The binder covered a surface of a Balneolaceae 2'-5' RNA ligase family protein formed by an N-terminal loop, neighbouring strands bearing aromatic side chains, and a hydrophobic helical patch, with charged residues around them.

Target: MVREALMEKPINEKALVYQFLIVFNLPKWVDKYIVQLKEEFADEFGSFPSRESKPHITIAQFTYWIQDQDTILLLLQNDLYRFKPLQIHLNGYDSFSWNNKVIYIHVDQSEDLQRLRAPFNHIKQLYNYKAEDFFIVKNPHVTIARGLQEDVFEKAKKVYLPRQYRSSFIKSKLKVLRREVIDE

Starting nanobody: QVQLQESGGGLVQAGGSLRLSCAASGRVNFRFRFGWYRQAPGKERELVATILFPDFKTYADSVRGRFTIARDNAKNTVYLQMNSLNPEDTAVYYCNAIELPRGSRYAEQYWGQGTQVTVSS

Co-folded model of the target and the binder:
Amino acid sequence: MVREALMEKPINEKALVYQFLIVFNLPKWVDKYIVQLKEEFADEFGSFPSRESKPHITIAQFTYWIQDQDTILLLLQNDLYRFKPLQIHLNGYDSFSWNNKVIYIHVDQSEDLQRLRAPFNHIKQLYNYKAEDFFIVKNPHVTIARGLQEDVFEKAKKVYLPRQYRSSFIKSKLKVLRREVIDE
Amino acid sequence: QVQLQESGGGLVQAGGSLRLSCAASGRVNFRFRFGWYRQAPGKERELVATILFPDFKTYADSVRGRFTIARDNAKNTVYLQMNSLNPEDTAVYYCNAIELPRGSRYAEQYWGQGTQVTVSS
């Protein structure tokens, strides 16, 4: 086939799928506290996958094309136009081990946080998203360490879960974090 | 599995109007985002307008207020109404469809053959 014979319709290009995280960033004093906890954790138990990530509270995550991100982000913005500043209460340490072993700072549930899920639920239902493609966080939290081996996790729980920490702050803006979805 | 066929292009004088159509066939449903793109000679392809079910639309700044995208779900057809055309709108216009991601790290795009729009001064 010669180049002239390639006067067909444009060749399909891969649409790069990104993972989008809708998050609250943390105030500087809380961010600093969590960063120090991550370093303490790594010093005692060794490094872990989330050590270098910026602390945050994830509200929802979903996949979409980076080339067309404005479409989905504008749709979300339109559904979030009634978003009001809300109080966030951090309250102690906790853990979960469903499909990943995580030590985290607990975020208290509130009516405002629960209401914040409604626009995300609307989008998820409207487009019949599967859970793996659009995940809405029911128990928001601030991750200290994740991806832990069983023995590290059990030891870390004994160190961290008895600790106390309380902080409160107001959040009025959601942030968008993006990362390319990589096979593997 | 999705085929797109554009129509409605042609030659029009500045200030005139055209309506482009994109007939979609195959496995098409509400999870498809449709878009119109255009490419003038020697320029990169650019996004003109998108529509996502049920009626969420976006437009490039250069066409906002002059172009309207619409979808007829009964006919599986997407339209681009182009008003107040000027010579800078001269391009090949392409219909595009992409299904919202469903567990895949890549999404397939579908393109039409393109339809020429020429705006004379």
């Amino acid at each position: 086939m010669v180049r002239e014979a390639l006067m067909e319709k444009p060749i399909n290009e891969k649409a790069l799928v990104y993972q989008f995280l809708i998050v609250f960033n943390l105030p500087k004093w809380v961010d600093k506290y969590i960063v120090q906890l991550k370093e303490e954790f790594a010093d005692e138990f060794g490094s872990f996958p989330s050590r270098e990530s910026k602390p945050h509270i994830t509200i929802a995550q979903f996949t979409y094309w980076i080339q067309d991100q404005d479409t989905i982000l504008l749709l979300l913005q339109n559904d979030l136009y009634r978003f009001k500043p809300l109080q966030i209460h951090l309250n102690g340490y906790d853990s979960f081990s469903w499909n990943n072993k995580v030590i985290y700072i607990h975020v208290d549930q509130s009516e405002d946080l629960q209401r914040l899920r409604a626009p995300f639920n609307h989008i998820k239902q409207l487009y019949n998203y599967k859970a793996e493609d659009f995940f809405i966080v029911k128990n928001p939290h601030v991750t200290i360490a994740r991806g832990l081996q069983e023995d590290v996790f059990e030891k870390a729980k004994k160190v961290y879960l008895p600790r106390q920490y309380r902080s409160s702050f107001i959040k009025s803006k959601l942030k968008v974090l993006r990362r390319e979805v990589i096979d593997e | 599995q999705v085929q797109l066929q554009e129509s409605g292009g042609g030659l029009v004088q500045a200030g005139g109007s055209l309506r482009l159509s994109c007939a979609a066939s195959g496995r098409v449903n509400f999870r498809f985002r449709f878009g119109w793109y255009r490419q003038a000679p020697g320029k990169e392809r650019e996004l003109v307008a998108t529509i996502l079910f049920p009626d969420f639309k976006t437009y490039a700044d250069s066409v906002r207020g002059r172009f309207t995208i619409a979808r007829d779900n009964a006919k599986n057809t997407v339209y681009l109404q182009m008003n107040s055309l000027n010579p800078e709108d001269t391009a090949v216009y392409y219909c595009n469809a992409i299904e919202l991601p469903r567990g895949s790290r890549y999404a397939e795009q579908y393109w039409g053959q393109g339809t020429q729009v020429t705006v004379s001064s």

Numbering is sequential along each chain. All structures and binding effects were computed, and would need experiments to confirm them.

## Variant 1

The changes were isoleucine 98 to leucine, leucine 100 to arginine, glycine 103 to arginine and glutamate 108 to aspartate. Ile98 had touched target Trp65, Leu100 a cluster of target tyrosines, and Gly103 target Asp133; Glu108 had no steady partner.

The calculation favored this variant, which became the parent. Arg100 and Asp108 formed salt bridges with target Asp133 and Lys14 respectively, and Arg103 hydrogen-bonded to target Glu132's backbone. Better charge matching may have helped.

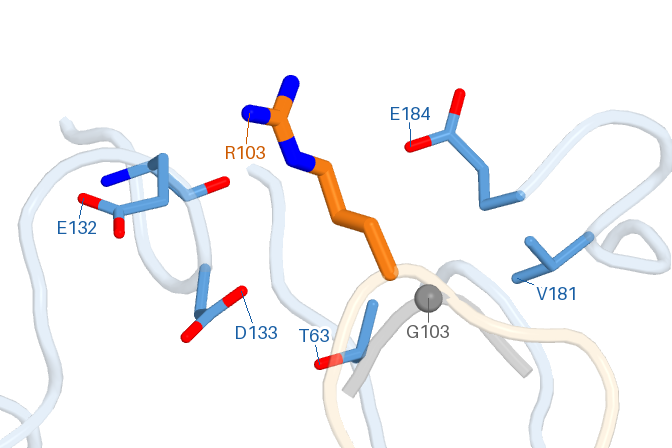
Glycine 103 to arginine near target Glu132 and Asp133, with the old binder overlaid on the new pose (old residue gray, new orange, target blue). These views use one predicted model apiece and draw its polar contacts as dashes; some don't hold up in repeat predictions, and the text doesn't count them.

## Variant 2

Next came glutamate 99 to histidine, serine 104 to threonine and alanine 107 to proline. Glu99 and Ala107 had made backbone hydrogen bonds to target Trp65 and Ala15 respectively; Ser104 only grazed the surface.

The set was predicted to impair binding greatly, and no reliable complex emerged. Proline lacks an amide hydrogen, so it may have broken the backbone pairing.

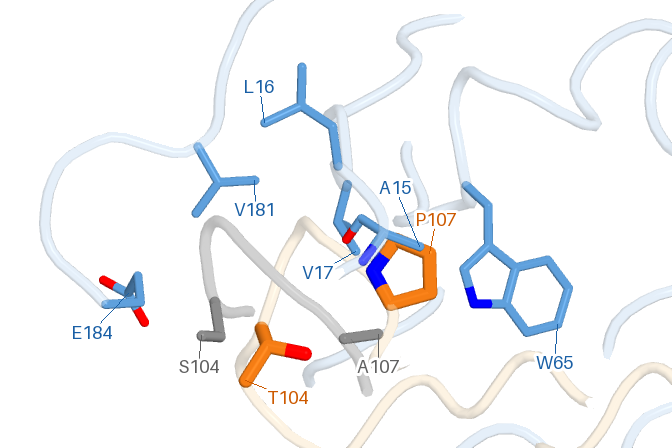
Alanine 107 to proline and serine 104 to threonine, overlaid on the parent's pose near target Ala15 and Val181.

## Variant 3

This variant combined phenylalanine 53 to tryptophan, leucine 98 to tryptophan, arginine 102 to leucine and glutamine 109 to methionine. Leu98 had rested against target Trp65, and Gln109 had hydrogen-bonded to target Glu13 and Gln67; the others made glancing contacts.

It was strongly disfavored by the calculation. Without a dependable structure, crowding and lost hydrogen bonds remained only possible causes.

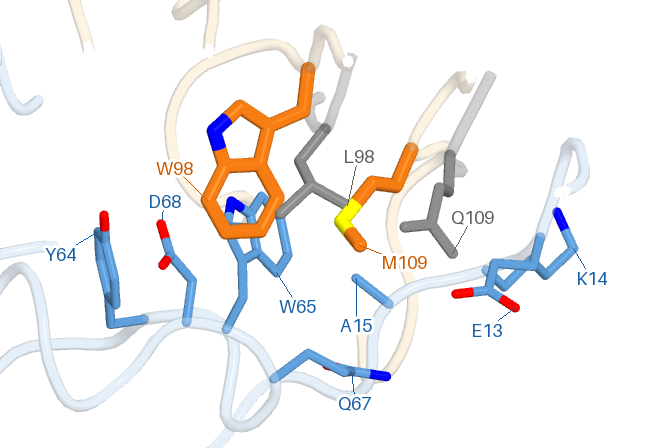
Glutamine 109 to methionine and leucine 98 to tryptophan near target Glu13, Trp65 and Gln67.

## Variant 4

Arginine 105 to tyrosine accompanied tyrosine 106 to tryptophan. Arg105 had formed a salt bridge with target Glu180, while Tyr106 lay against target Lys14 and Leu16.

The pair was predicted to impair binding severely, leaving the binder's placement uncertain. Either lost charge or added bulk could have been responsible.

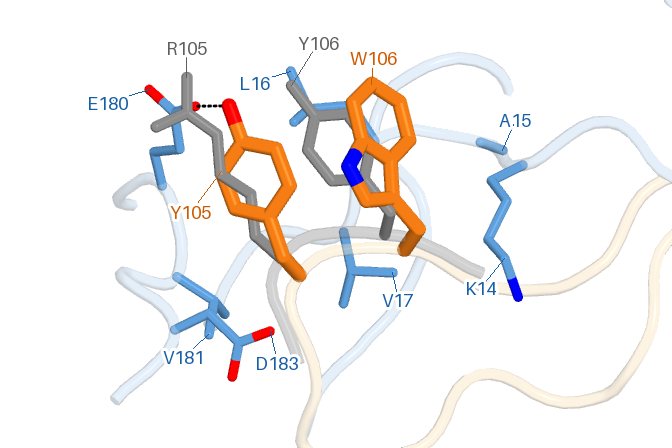
Arginine 105 to tyrosine and tyrosine 106 to tryptophan near target Leu16 and Glu180.

## Variant 5

The changes were leucine 98 to phenylalanine, tyrosine 106 to alanine and tyrosine 110 to lysine. The old residues had touched target Trp65, the Lys14–Leu16 stretch and Asn12, respectively.

The calculation heavily disfavored them and gave no trustworthy complex. Alanine probably could not replace the ring's packing, although that change was not isolated.

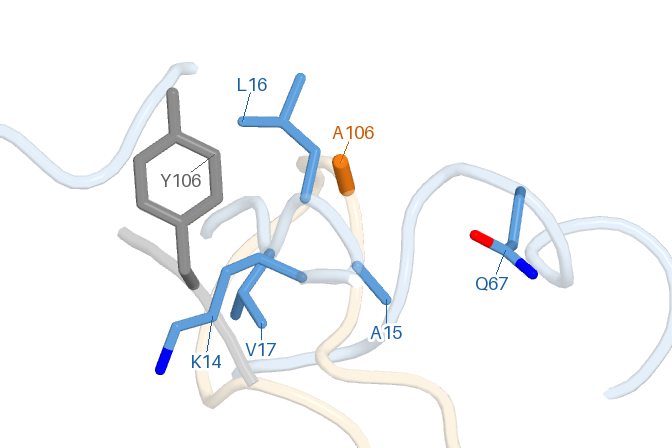
Tyrosine 106 to alanine, overlaid on the parent's pose near target Lys14 and Leu16.

## Variant 6

Phenylalanine 34 to valine joined phenylalanine 53 to glycine and serine 104 to arginine. Phe34 had no steady contact, Phe53 brushed target Tyr127, and Ser104 brushed target Val181.

Predicted to improve binding, this became the parent. The new residues made little contact, but binder Leu52 gained packing against target Tyr64, and binder Pro101 against target Tyr129. The benefit may have been indirect.

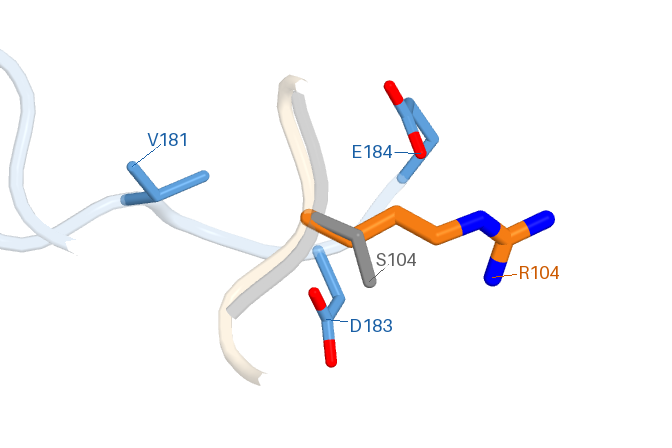
Serine 104 to arginine near target Val181, Asp183 and Glu184.

## Variant 7

Phenylalanine 32 to glutamine was paired with glutamine 109 to histidine. Phe32 had skimmed target Trp65 and Tyr127; Gln109 had hydrogen-bonded to the target's Gln67 and Lys14 backbone.

The calculation disfavored the pair. Gln32 found no steady partner, and His109 lay against target Lys14 and Ala15 without those hydrogen bonds, suggesting that glutamine's flexible amide fitted better.

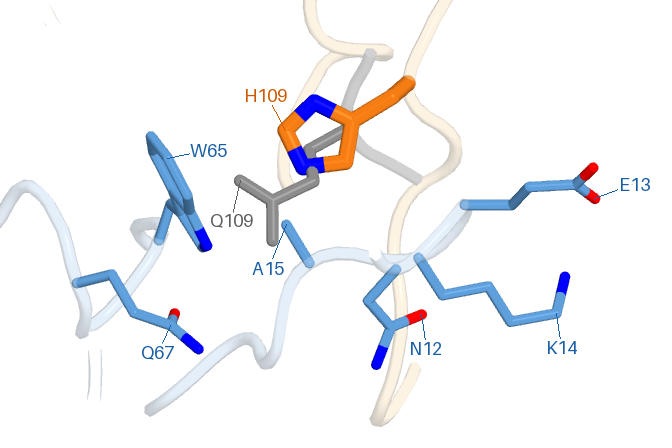
Glutamine 109 to histidine near target Lys14, Ala15 and Gln67.

## Variant 8

Here the changes were leucine 98 to arginine and tyrosine 110 to arginine. Leu98 had contacted target Trp65; Tyr110 had no steady partner in this parent.

They were predicted to impair binding. Arg98 still met target Trp65 and Arg110 grazed target Asn12, but binder Glu99 and Gln109 lost hydrogen bonds. The long, charged side chains may have disturbed their neighbours.

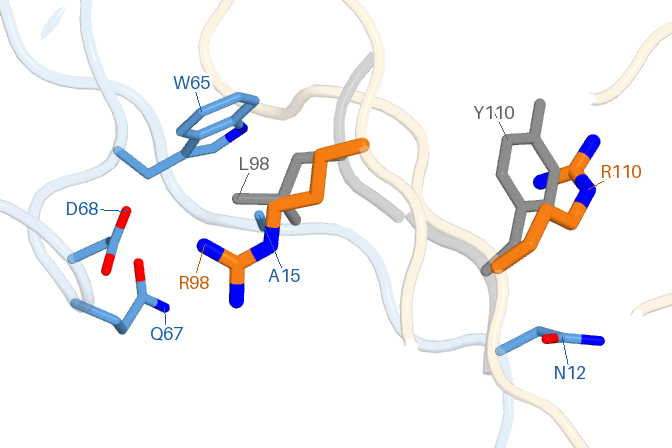
Leucine 98 to arginine and tyrosine 110 to arginine near target Trp65 and Asn12.

## Variant 9

This variant carried phenylalanine 32 to serine, glycine 53 to serine and tyrosine 106 to methionine. Of the old residues, only Tyr106 had packed firmly, against target Lys14 and Leu16.

It was strongly disfavored by the calculation, with no reliable binding arrangement. Every replacement of Tyr106 had fared this way, hinting that its ring mattered, though always alongside other changes.

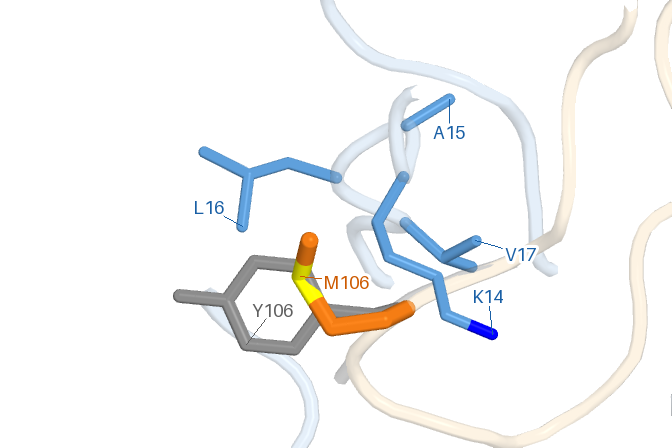
Tyrosine 106 to methionine near target Lys14 and Leu16.

## Variant 10

Proline 101 to lysine came with arginine 105 to glutamine. Pro101 had nestled among target Val17, Thr63, Tyr64, Trp65 and Tyr129, while Arg105 paired with target Glu180.

These changes were predicted to impair binding greatly, and no convincing complex resulted. Lysine probably suited the largely nonpolar site poorly, and neutral glutamine could not keep a salt bridge.

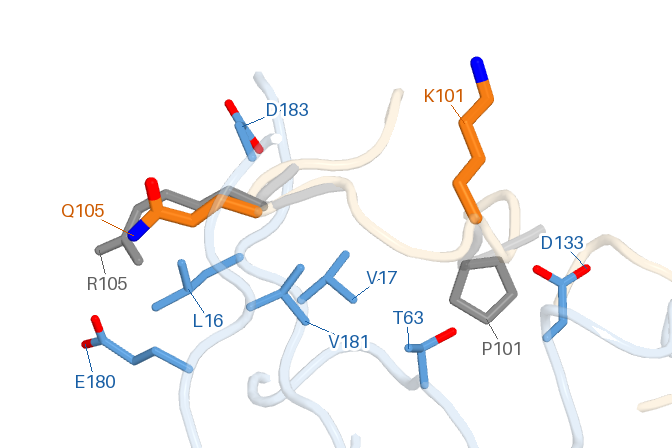
Arginine 105 to glutamine and proline 101 to lysine near target Glu180, Val17 and Thr63.

## Variant 11

The changes were phenylalanine 32 to tyrosine, arginine 102 to glycine and alanine 107 to serine. Phe32 and Arg102 had made light contacts; Ala107's backbone paired with target Ala15.

Predicted binding was essentially unchanged, and the parent stayed. Ser107 kept the pairing and hydrogen-bonded to target Trp65, while Gly102's backbone bonded to target Thr63. Contacts lost by binder Arg103 may have offset these gains.

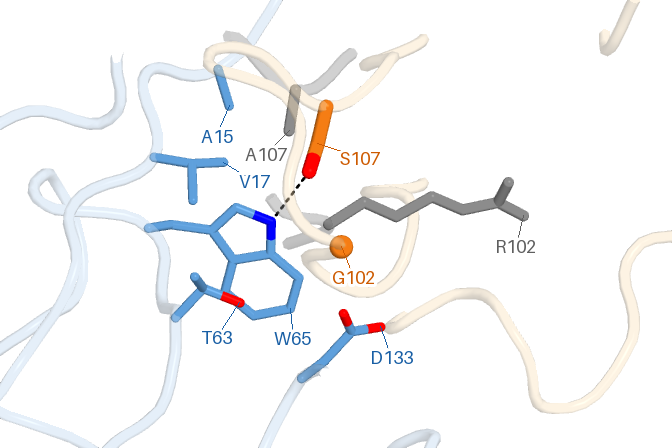
Alanine 107 to serine and arginine 102 to glycine near target Ala15, Thr63 and Trp65.

## Variant 12

Glycine 53 to phenylalanine and arginine 104 to serine accompanied leucine 98 to glycine and glutamate 99 to proline. Gly53 and Arg104 had grazed the target, whereas Leu98 and Glu99 engaged its Trp65.

The calculation disfavored the combination. Phe53 gained a backbone hydrogen bond to target Tyr127, but Gly98 and Pro99 scarcely reached target Trp65. Losing both packing and hydrogen bonding there was a plausible cause.

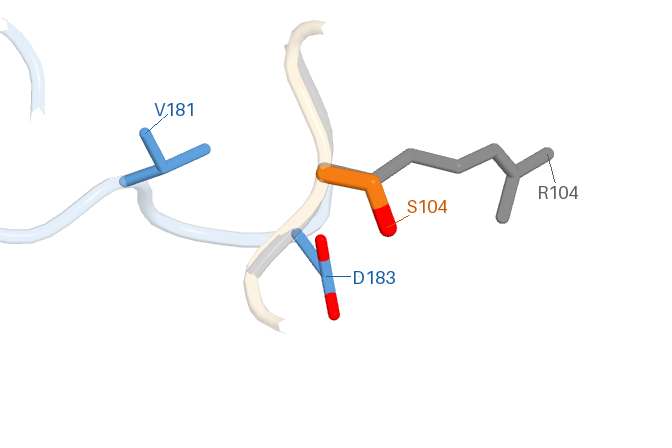
Arginine 104 to serine near target Val181 and Asp183.

## Variant 13

Phenylalanine 32 to tyrosine and arginine 102 to glycine returned, with aspartate 55 to glycine and alanine 107 to threonine. Only Ala107 had held a firm contact, with target Ala15.

The set was predicted to impair binding. Thr107 added packing against target Val17 and Trp65, and Gly102 bonded to target Thr63 as binder Pro101 lost that bond. Comparison with variant 11 implicated the branched threonine, Gly55 or both.

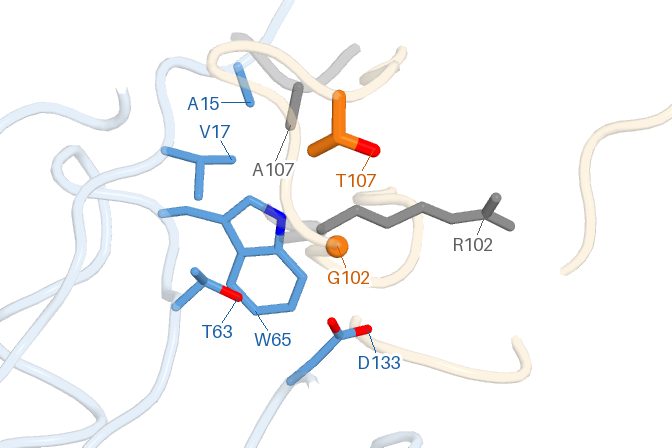
Alanine 107 to threonine and arginine 102 to glycine near target Val17, Thr63 and Trp65.

## Variant 14

Phenylalanine 30 to aspartate joined glycine 53 to phenylalanine. Phe30 had no steady contact, and Gly53 had skimmed target Tyr127.

Favored by the calculation, this variant became the parent. Asp30 had no steady partner and Phe53 merely brushed target Asn128, so their contacts did not explain the gain. Elsewhere, binder Arg100 and Trp111 gained hydrogen bonds to target Tyr127 and Asn12 respectively.

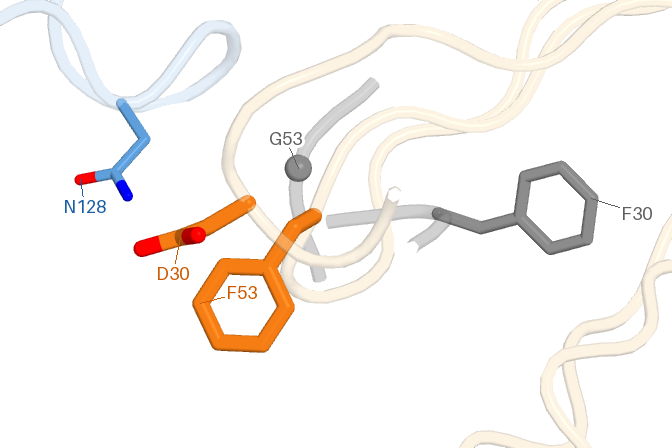
Glycine 53 to phenylalanine and phenylalanine 30 to aspartate with target Asn128, the old binder overlaid on the new pose.

## Variant 15

The changes were arginine 33 to lysine, proline 54 to threonine, phenylalanine 56 to methionine and arginine 100 to serine. Arg33 had paired with target Asp68, Phe56 and Arg100 had contacted target Tyr127, and Pro54 had no steady partner.

The calculation disfavored them. Lys33 kept the salt bridge and Thr54 bonded to target Leu126, but Met56 and Ser100 lost target Tyr127, which perhaps outweighed that gain.

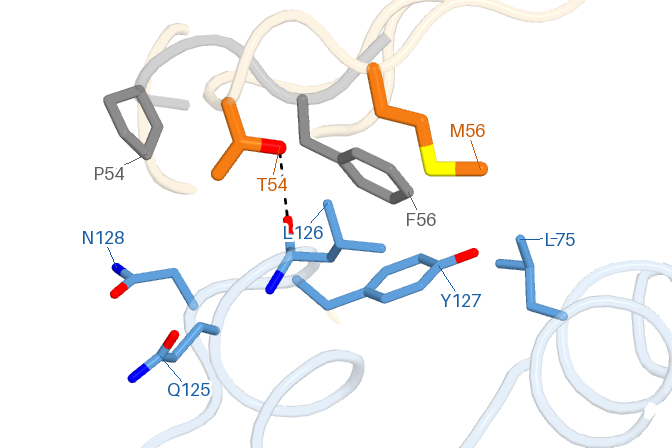
Phenylalanine 56 to methionine and proline 54 to threonine near target Leu75, Leu126 and Tyr127.

## Variant 16

This variant combined leucine 52 to isoleucine, phenylalanine 53 to glycine, arginine 102 to glycine and alanine 107 to threonine. The old residues had met target Tyr127, Asn128 (lightly), Asp133 and Ala15, respectively.

It was predicted to impair binding. Gly102 and Thr107 hydrogen-bonded to target Thr63 and Trp65 respectively, but binder Pro101 again lost its backbone bond. The new bonds may have come at the expense of the loop's fit.

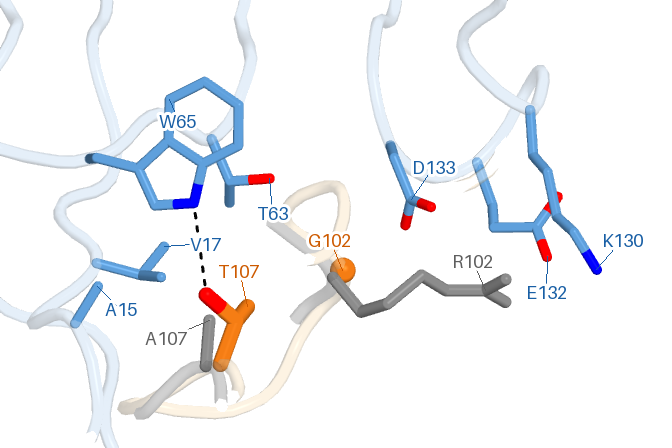
Alanine 107 to threonine and arginine 102 to glycine near target Thr63, Trp65 and Asp133.

## What the predictions favored

The best design was variant 14, which built on variants 1 and 6 and was predicted to improve binding greatly over the start.

Final nanobody: QVQLQESGGGLVQAGGSLRLSCAASGRVNDRFRVGWYRQAPGKERELVATILFPDFKTYADSVRGRFTIARDNAKNTVYLQMNSLNPEDTAVYYCNALERPRRRRYADQYWGQGTQVTVSS

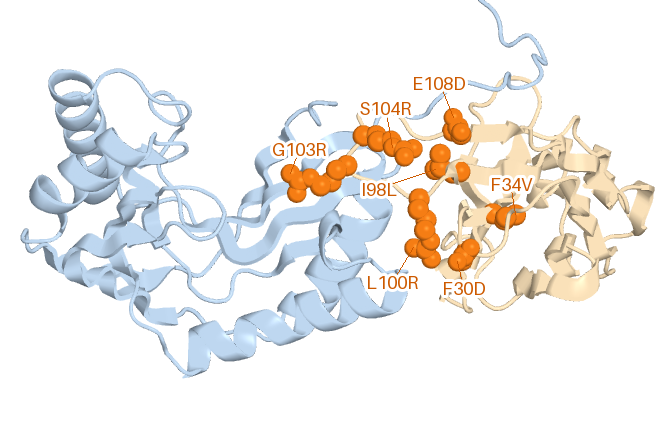
The final complex, with the target pale blue, the binder pale orange and side chains differing from the start as orange spheres.

CDR3 carried most of the modelled interface. The predictions favored aliphatic Leu98 against target Trp65, compact Pro101 beside the target's aromatic strand, Tyr106 against target Lys14 and Leu16, and a small residue at binder position 107, its backbone paired with target Ala15.

Around this core they favored complementary charges, with binder Arg33, Arg105 and Asp108 facing target Asp68, Glu180 and Lys14 respectively. Binder Gln109 supplied a hydrogen-bonding amide, and hydrophobic binder Leu52 and Phe56 covered the helical patch.

The predictions disfavored variants that replaced binder Pro101, Arg105, Tyr106 or Gln109, put aromatic, charged or glycine residues at 98, or put proline or threonine at 107. Because changes always came in groups, these preferences remained inferences.